A glutamate lay beside a phenylalanine and a tyrosine at one end of this site, where the tail of a 64-residue minibinder met its target, a cell wall hydrolase SleB domain-containing protein from Pseudomonadota.

Target sequence: MLMHAVAANDTKQRELTCLAKNVYYEARGEPLEGQFGVAEVTMNRVVDSRYPGTICEVVYQQRWDYLRKRNVGAFSWTEFDMVEEPQGRAWTTAMSVADAAFHGRRTQMLQGAVHYHAEHIQPSWSRGKEPVARIGRHTFYR

Starting binder: MRTREEVEKAIEKTAKEFKKKYGSLLAPEAMAKSLVKSIKSEEQLEPYQSDEGILETIMEILAR

Modelled complex:
């Protein structure tokens, strides 16, 4: 009983850390609503059968790029040698956002979105799709 | 045709211009380093022979 509770808490903390890192690297400098947008996209993937079933798996998911012969991260910061560890107020905010989203906070504006891109990018998959929300510098899609 | 060195410089230049134009919301410079690191053979230079090919690569990577 106690050993399972300790193991479950460690798992929860790892999942929260993965979510907070994703918010931090993807959306530090975005308004708070945009940070929740990134957190919510991550959580929407976790509950969608097309994606892995844990937060860390979703955050670190890769796909093979046949044209460029490389693994591409679902969130490209995961490919980097990080020159800066998460720190400061931005990290504190990202952790708070992750905690709230982990415990079920959802924005009605997102409407189950699982994709987004920066407003100045036109990825091939977005052509012909209607966005569900524009928050900060990001455009979100179901 | 661009050599490996020319490709590396073109990737870095395009990523820096992208960051300057769109800010630091994303980390294009770190992404450029990751792209350069992934190039292991002459065949892998082909997508980067034009600035358009580099920009397409950046946009596909930054889409979530």
């Amino acid at each position: 009983m106690l050993m399972h509770a300790v193991a479950a808490n460690d798992t929860k903390q790892r999942e929260l850390t993965c979510l907070a890192k994703n918010v931090y690297y993807e959306a530090r400098g975005e308004p708070l609503e945009g940070q929740f947008g990134v957190a919510e996209v991550t959580m929407n993937r976790v509950v969608d059968s097309r994606y892995p079933g844990t937060i860390c798996e979703v955050v670190y998911q890769q796909r093979w790029d046949y044209l460029r012969k490389r693994n591409v991260g679902a969130f490209s910061w995961t490919e980097f040698d990080m020159v800066e560890e998460p720190q400061g107020r931005a990290w504190t905010t990202a952790m708070s956002v992750a905690d709230a989203a982990f415990h079920g906070r959802r924005t009605q504006m997102l409407q189950g979105a699982v994709h987004y891109h920066a407003e100045h990018i036109q990825p091939s998959w977005s052509r012909g799709k209607e966005p569900v929300a524009r928050i900060g510098r990001h455009t979100f899609y179901r | 045709m661009r050599t490996r060195e020319e490709v590396e410089k073109a990737i870095e230049k395009t990523a820096k211009e992208f960051k300057k134009k769109y800010g630091s919301l994303l980390a294009p410079e770190a992404m450029a380093k990751s792209l350069v690191k992934s190039i292991k053979s002459e065949e892998q230079l082909e997508p980067y022979q034009s600035d358009e090919g580099i920009l397409e690569t950046i946009m596909e990577i930054l889409a979530r």

The structures and every effect on binding described here came from computation, not from experiment.

In the starting model, the binder's first helix touched target H120 and I121, and its second rested on target F80 and R70. Its fourth ran from target R68 toward S124, and the terminal R64 formed a salt bridge with that glutamate, target E26. Mutated positions always refer to the binder.

## Variant 1: positions 18 and 64

F to Y at position 18, with R to K at position 64, was predicted to stabilize the complex. The ring at 18 moved from target I121 to H120, adding a hydrogen bond that phenylalanine could not make. Lysine lost arginine's hydrogen bond to target S76 but kept the salt bridge with E26 and the packing against F75 and Y116. Neither mutation was tested alone, and both entered the running best.

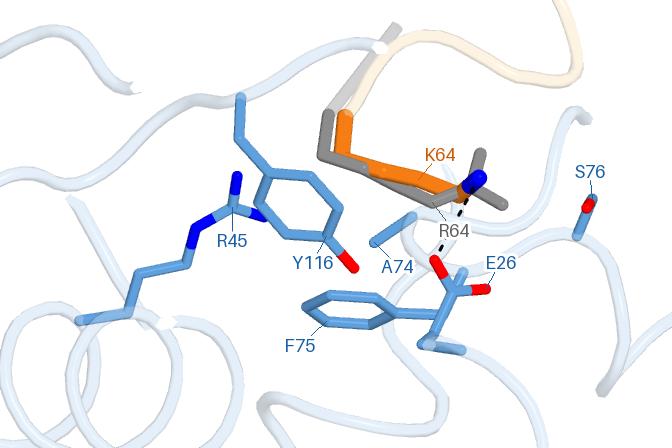
R to K at position 64 near target E26, F75 and Y116, with the old side chain gray, the new one orange and target residues blue. In every panel, a dashed line is a polar contact in that particular model; the description keeps to bonds found in a majority of the models.

## Variant 2: position 43

E to T at position 43 was predicted to diminish binding sharply, though no reliable pose emerged. The glutamate in the third helix had no steady target contact, so contacts did not explain the result. Threonine's lower helix propensity may have mattered.

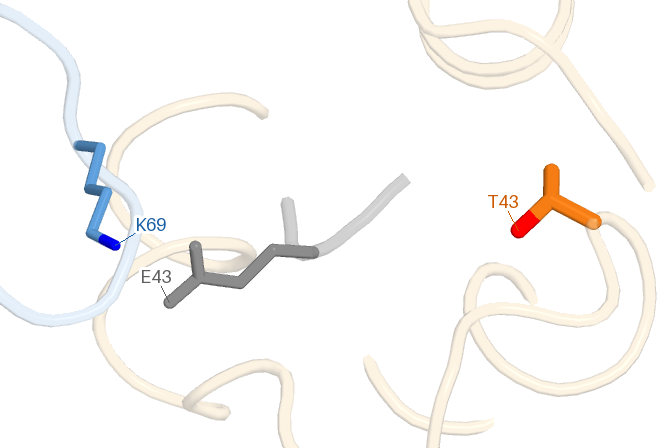
E to T at position 43 near target K69, laid onto the earlier design's pose.

## Variant 3: positions 26, 34 and 57

Three mutations, L to V at position 26, S to T at position 34 and T to Y at position 57, were together predicted to boost binding. Valine gave up leucine's contacts with target Y25, F80 and V83. Threonine at 34 traded hydrogen bonds to target R70 and E79 for packing on F80. Tyrosine at 57 lost a hydrogen bond to target R68 but still lay against it, and formed new ones to D65 and R70. A ring tipped with a hydroxyl plausibly suited this charged patch, although credit could not be divided. All three were carried forward.

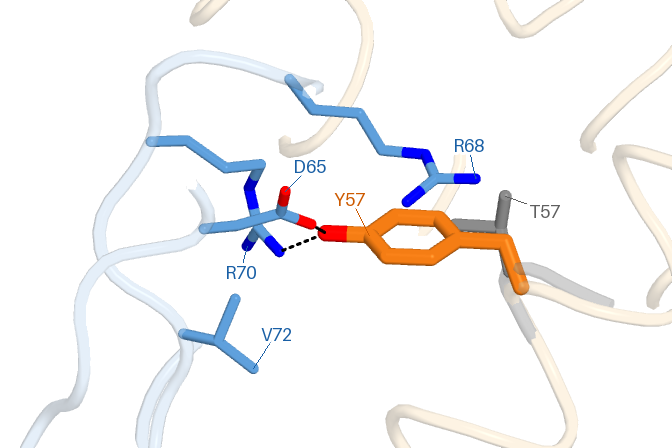
T to Y at position 57, with target D65, R68, R70 and V72.

## Variant 4: positions 25 and 31

L to Q at position 25 and M to G at position 31 were predicted to destabilize the complex greatly. Leucine had only grazed target Y25, E26 and R28, and glutamine found no steady partner. Glycine removed most of methionine's contact with target F80 and may also have loosened the second helix. The pair was dropped.

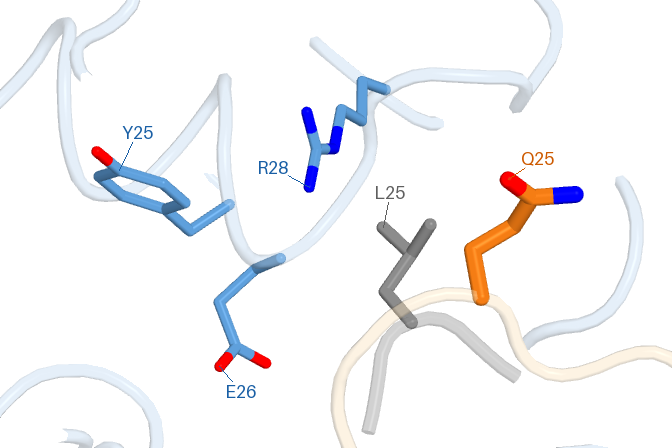
L to Q at position 25, with target Y25, E26 and R28.

## Variant 5: positions 18 and 30

With Y to D at position 18 and A to E at position 30, predicted binding diminished. Aspartate still packed against and hydrogen-bonded to target H120. Alanine had sat against target F80, whereas glutamate merely brushed F80, D81 and V83. An acid beside target D81 may have been unfavorable, but its effect was not isolated.

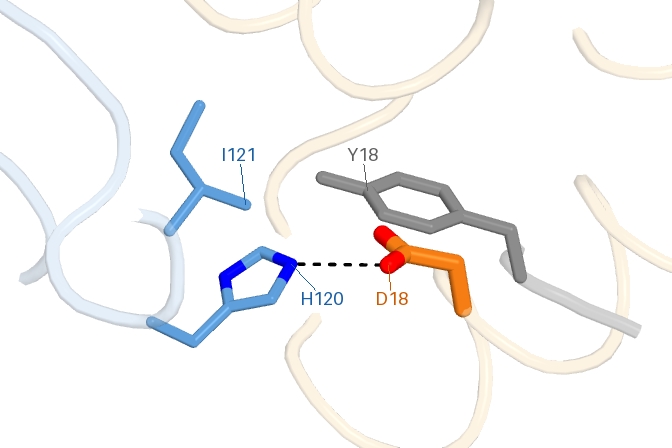
Y to D at position 18, with target H120 and I121.

## Variant 6: positions 27, 57 and 64

A to E at position 27, Y to I at position 57 and K to H at position 64 were predicted to destabilize the complex. Glutamate lost alanine's faint contact with target M82. Isoleucine leaned on target L67 and R68 but could not hydrogen-bond to D65 or R70. Histidine, usually uncharged, replaced the salt bridge to target E26 with a hydrogen bond. Any of these losses could have contributed.

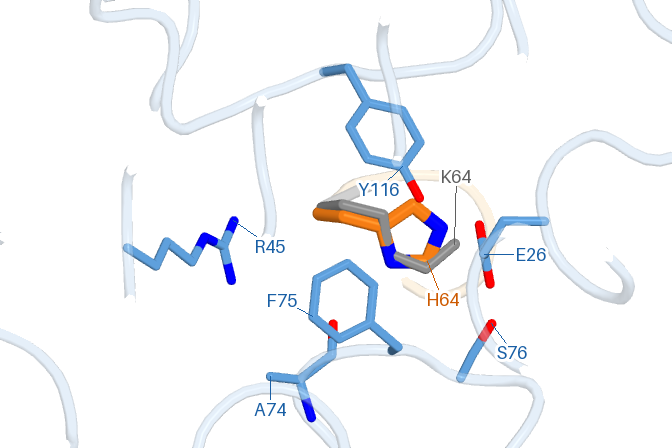
K to H at position 64, with target E26, A74, F75 and Y116.

## Variant 7: position 22

Y to S at position 22 was predicted to diminish binding. Tyrosine had rested on target H120 while its backbone hydrogen-bonded to R137. Serine lost that bond and scarcely reached H120, suggesting that this end of the first helix needed a large side chain.

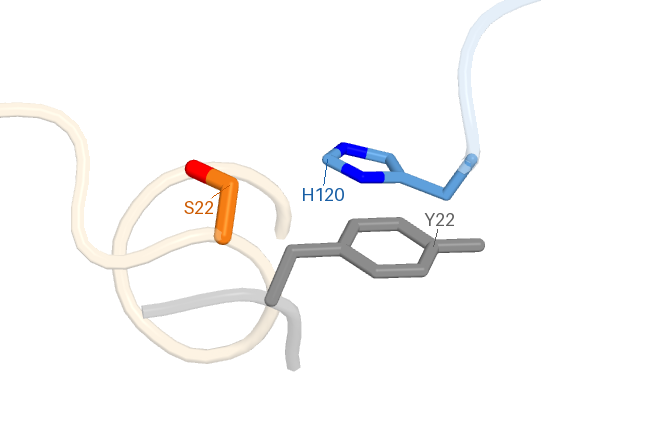
Y to S at position 22, with target H120.

## Variant 8: position 48

For Y to H at position 48, the prediction was a much less stable complex. Both rings packed against target R68, so that contact alone did not explain the size of the effect. Elsewhere, binder L35 left target R70 and binder Y57 lost its bond to target D65. The larger ring may have supported this whole patch.

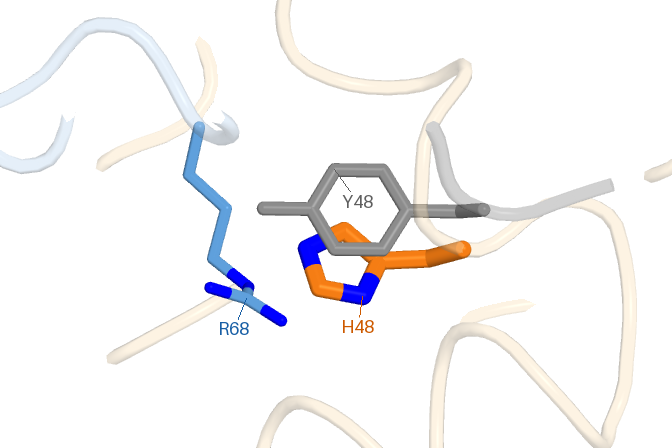
Y to H at position 48, with target R68.

## Variant 9: positions 59 and 64

M to I at position 59, with K to D at position 64, was predicted to diminish binding greatly. Isoleucine kept methionine's contact with target I121. Aspartate lost the salt bridge, the aromatic packing and the backbone bonds to target H115 and Y116. A short acid probably suited the neighborhood of target E26 poorly, though isoleucine may have shared the cost.

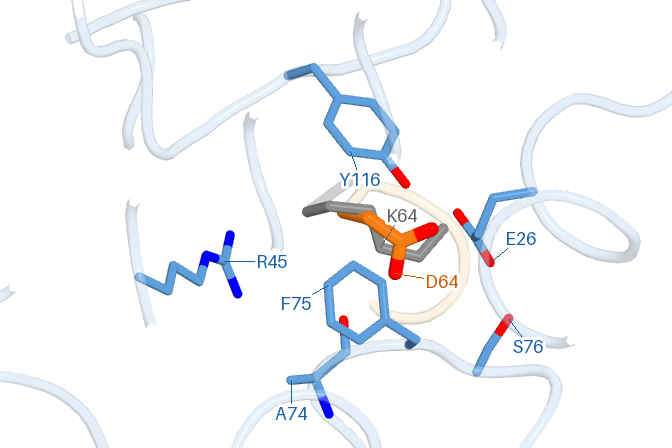
K to D at position 64, with target E26, R45, F75 and Y116.

## Variant 10: position 61

I to N at position 61 was predicted to destabilize the complex. Isoleucine in the fourth helix had packed against target V72, while asparagine turned to S76 and hydrogen-bonded there. The new polar contact apparently did not repay the lost nonpolar one.

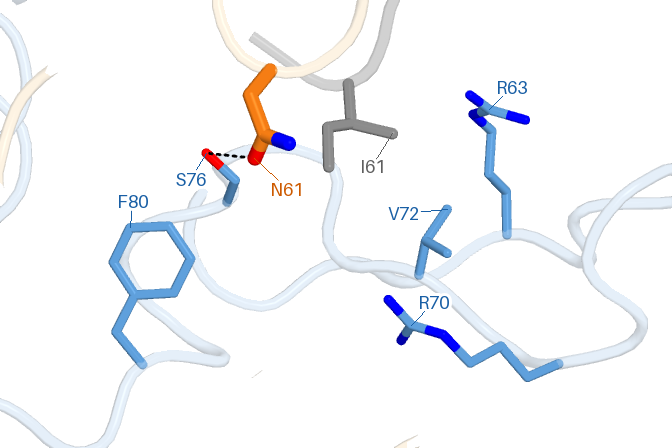
I to N at position 61, with target V72, S76 and F80.

## Variant 11: positions 61 and 63

Combining I to L at position 61 with A to M at position 63 sharply diminished predicted binding. Leucine also left target V72 for S76, hinting that shape mattered as well as hydrophobicity. Alanine had fitted against target P123 and W125, but the longer methionine gave up W125 for I121. Binder Y57 also lost both hydrogen bonds to the target. The two mutations' effects could not be separated.

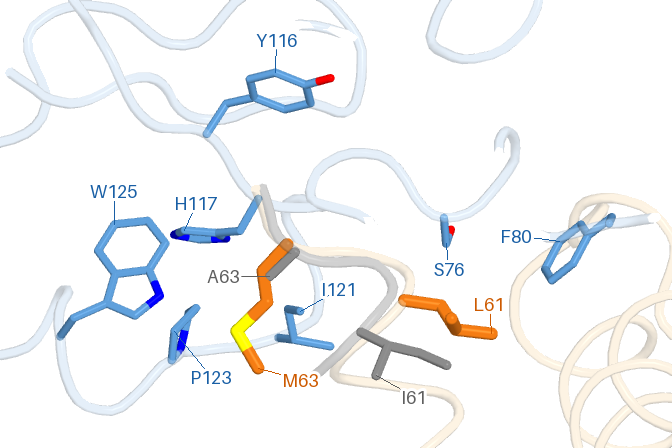
I to L at position 61 and A to M at position 63, with target S76, I121, P123 and W125.

## Variant 12: positions 57 and 64

Y to L at position 57 and K to Q at position 64 were predicted to destabilize the complex substantially. Leucine, like isoleucine earlier, touched target L67 and R68 without tyrosine's hydrogen bonds. Glutamine preserved the packing against target F75 and Y116 but had no charge to pair with E26. Nonpolar contact alone seemed insufficient, at one position or both.

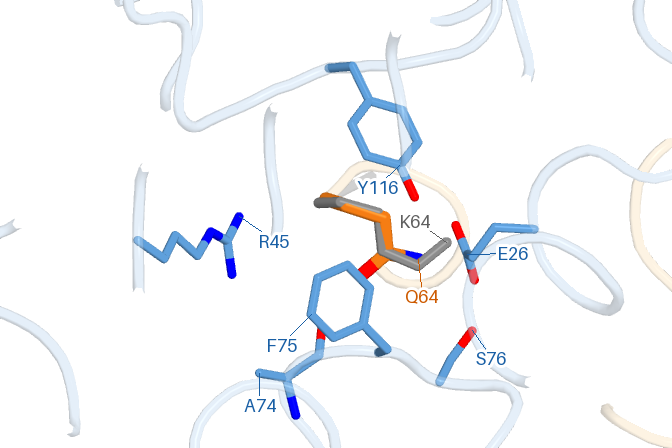
K to Q at position 64, with target E26, R45, F75 and Y116.

## Variant 13: position 35

L to E at position 35 was predicted to diminish binding severely, with the caveat that the model could not place the binder confidently. Leucine had lain against target R70. An acid might seem a natural partner for arginine, but leucine may have been needed to cover its hydrocarbon stem or to hold the binder's helices together.

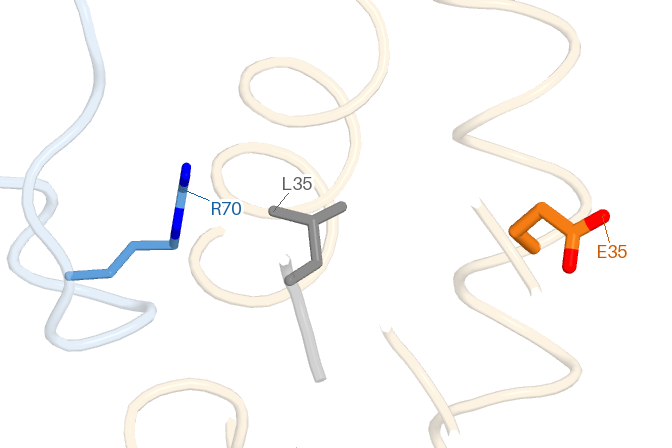
L to E at position 35 near target R70, laid onto the earlier design's pose.

## Variant 14: position 23

G to Q at position 23 left predicted binding essentially unchanged. Glycine had grazed target R137, and glutamine hydrogen-bonded to it through the backbone, so the added side chain seemed to contribute little. The running best kept glycine.

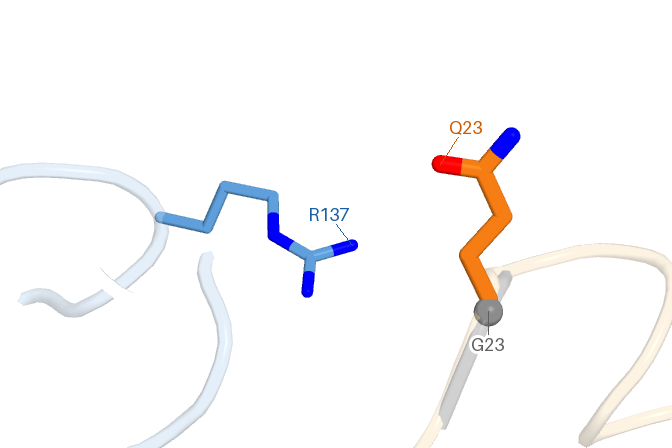
G to Q at position 23, with target R137.

## Variant 15: position 27

A to P at position 27 was predicted to stabilize the complex. Alanine had hardly reached target M82, whereas proline packed against it. Binder V26 also settled onto target F80, and binder A30 onto target D81. Proline probably supplied nonpolar surface while stiffening the loop, and it joined the running best.

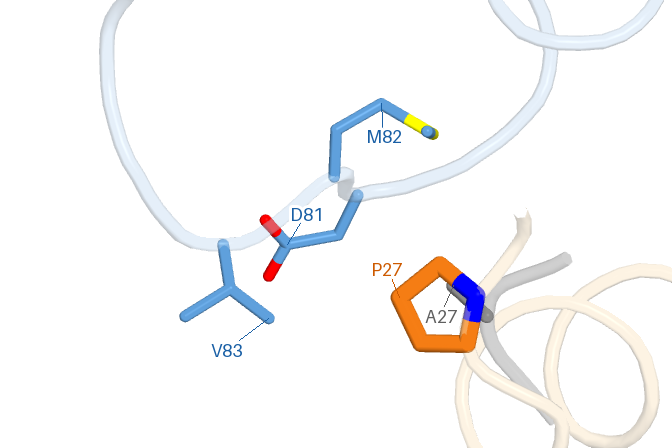
A to P at position 27, with target D81, M82 and V83.

## Variant 16: positions 25, 26 and 64

L to H at position 25, V to F at position 26 and K to D at position 64 were predicted to diminish binding. Histidine kept leucine's contact with target R28, and phenylalanine spread beyond target F80 to S76, W77 and M82. Aspartate retained only a backbone bond to target Y116. The drop was milder than with aspartate in variant 9, perhaps because the new ring partly compensated, but the designs differed elsewhere too.

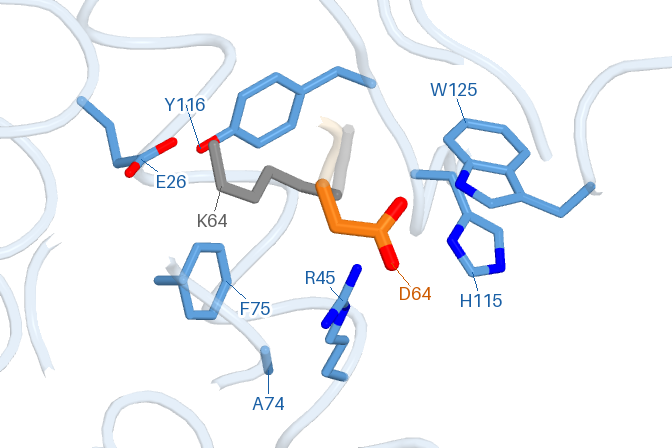
K to D at position 64, with target E26, F75, H115 and Y116.

## What the predictions favor

The overall best was variant 15, which carried Y18, V26, P27, T34, Y57 and K64. It had a confidently modelled interface and was predicted to bind far better than the start.

Final binder: MRTREEVEKAIEKTAKEYKKKYGSLVPPEAMAKTLVKSIKSEEQLEPYQSDEGILEYIMEILAK

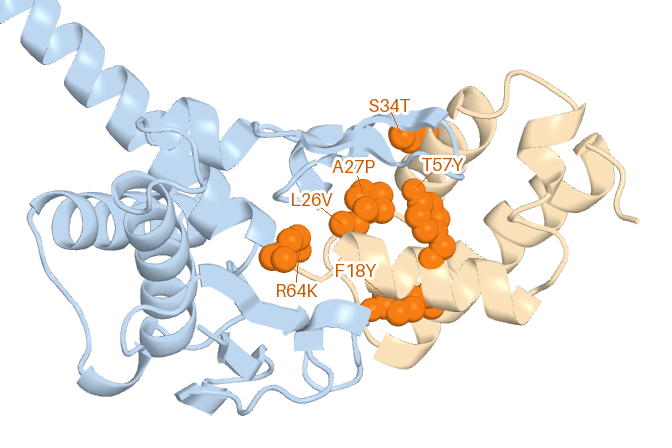
The whole final complex, with the target pale blue, the binder pale orange and the side chains that differ from the start as orange spheres.

The predictions favored a long, positive side chain at binder position 64, pairing with target E26 beside F75 and Y116. They favored tyrosines at 48 and 57 and leucine at 35 around target R68 and R70, and aromatic rings at 18 and 22 against target H120. Nonpolar contact suited the rest: proline at 27 on target M82, methionine at 31 on target F80, isoleucine at 61 on target V72, and a small alanine at 63 against target P123 and W125.

The predictions argued against shrinking the tyrosines at 22 and 48, placing polar residues at 35 or 61, and putting threonine at 43. Neutral or acidic residues at 64, aliphatic ones at 57, glycine at 31 and bulk at 63 also looked unfavorable, with less certainty because each came with other mutations.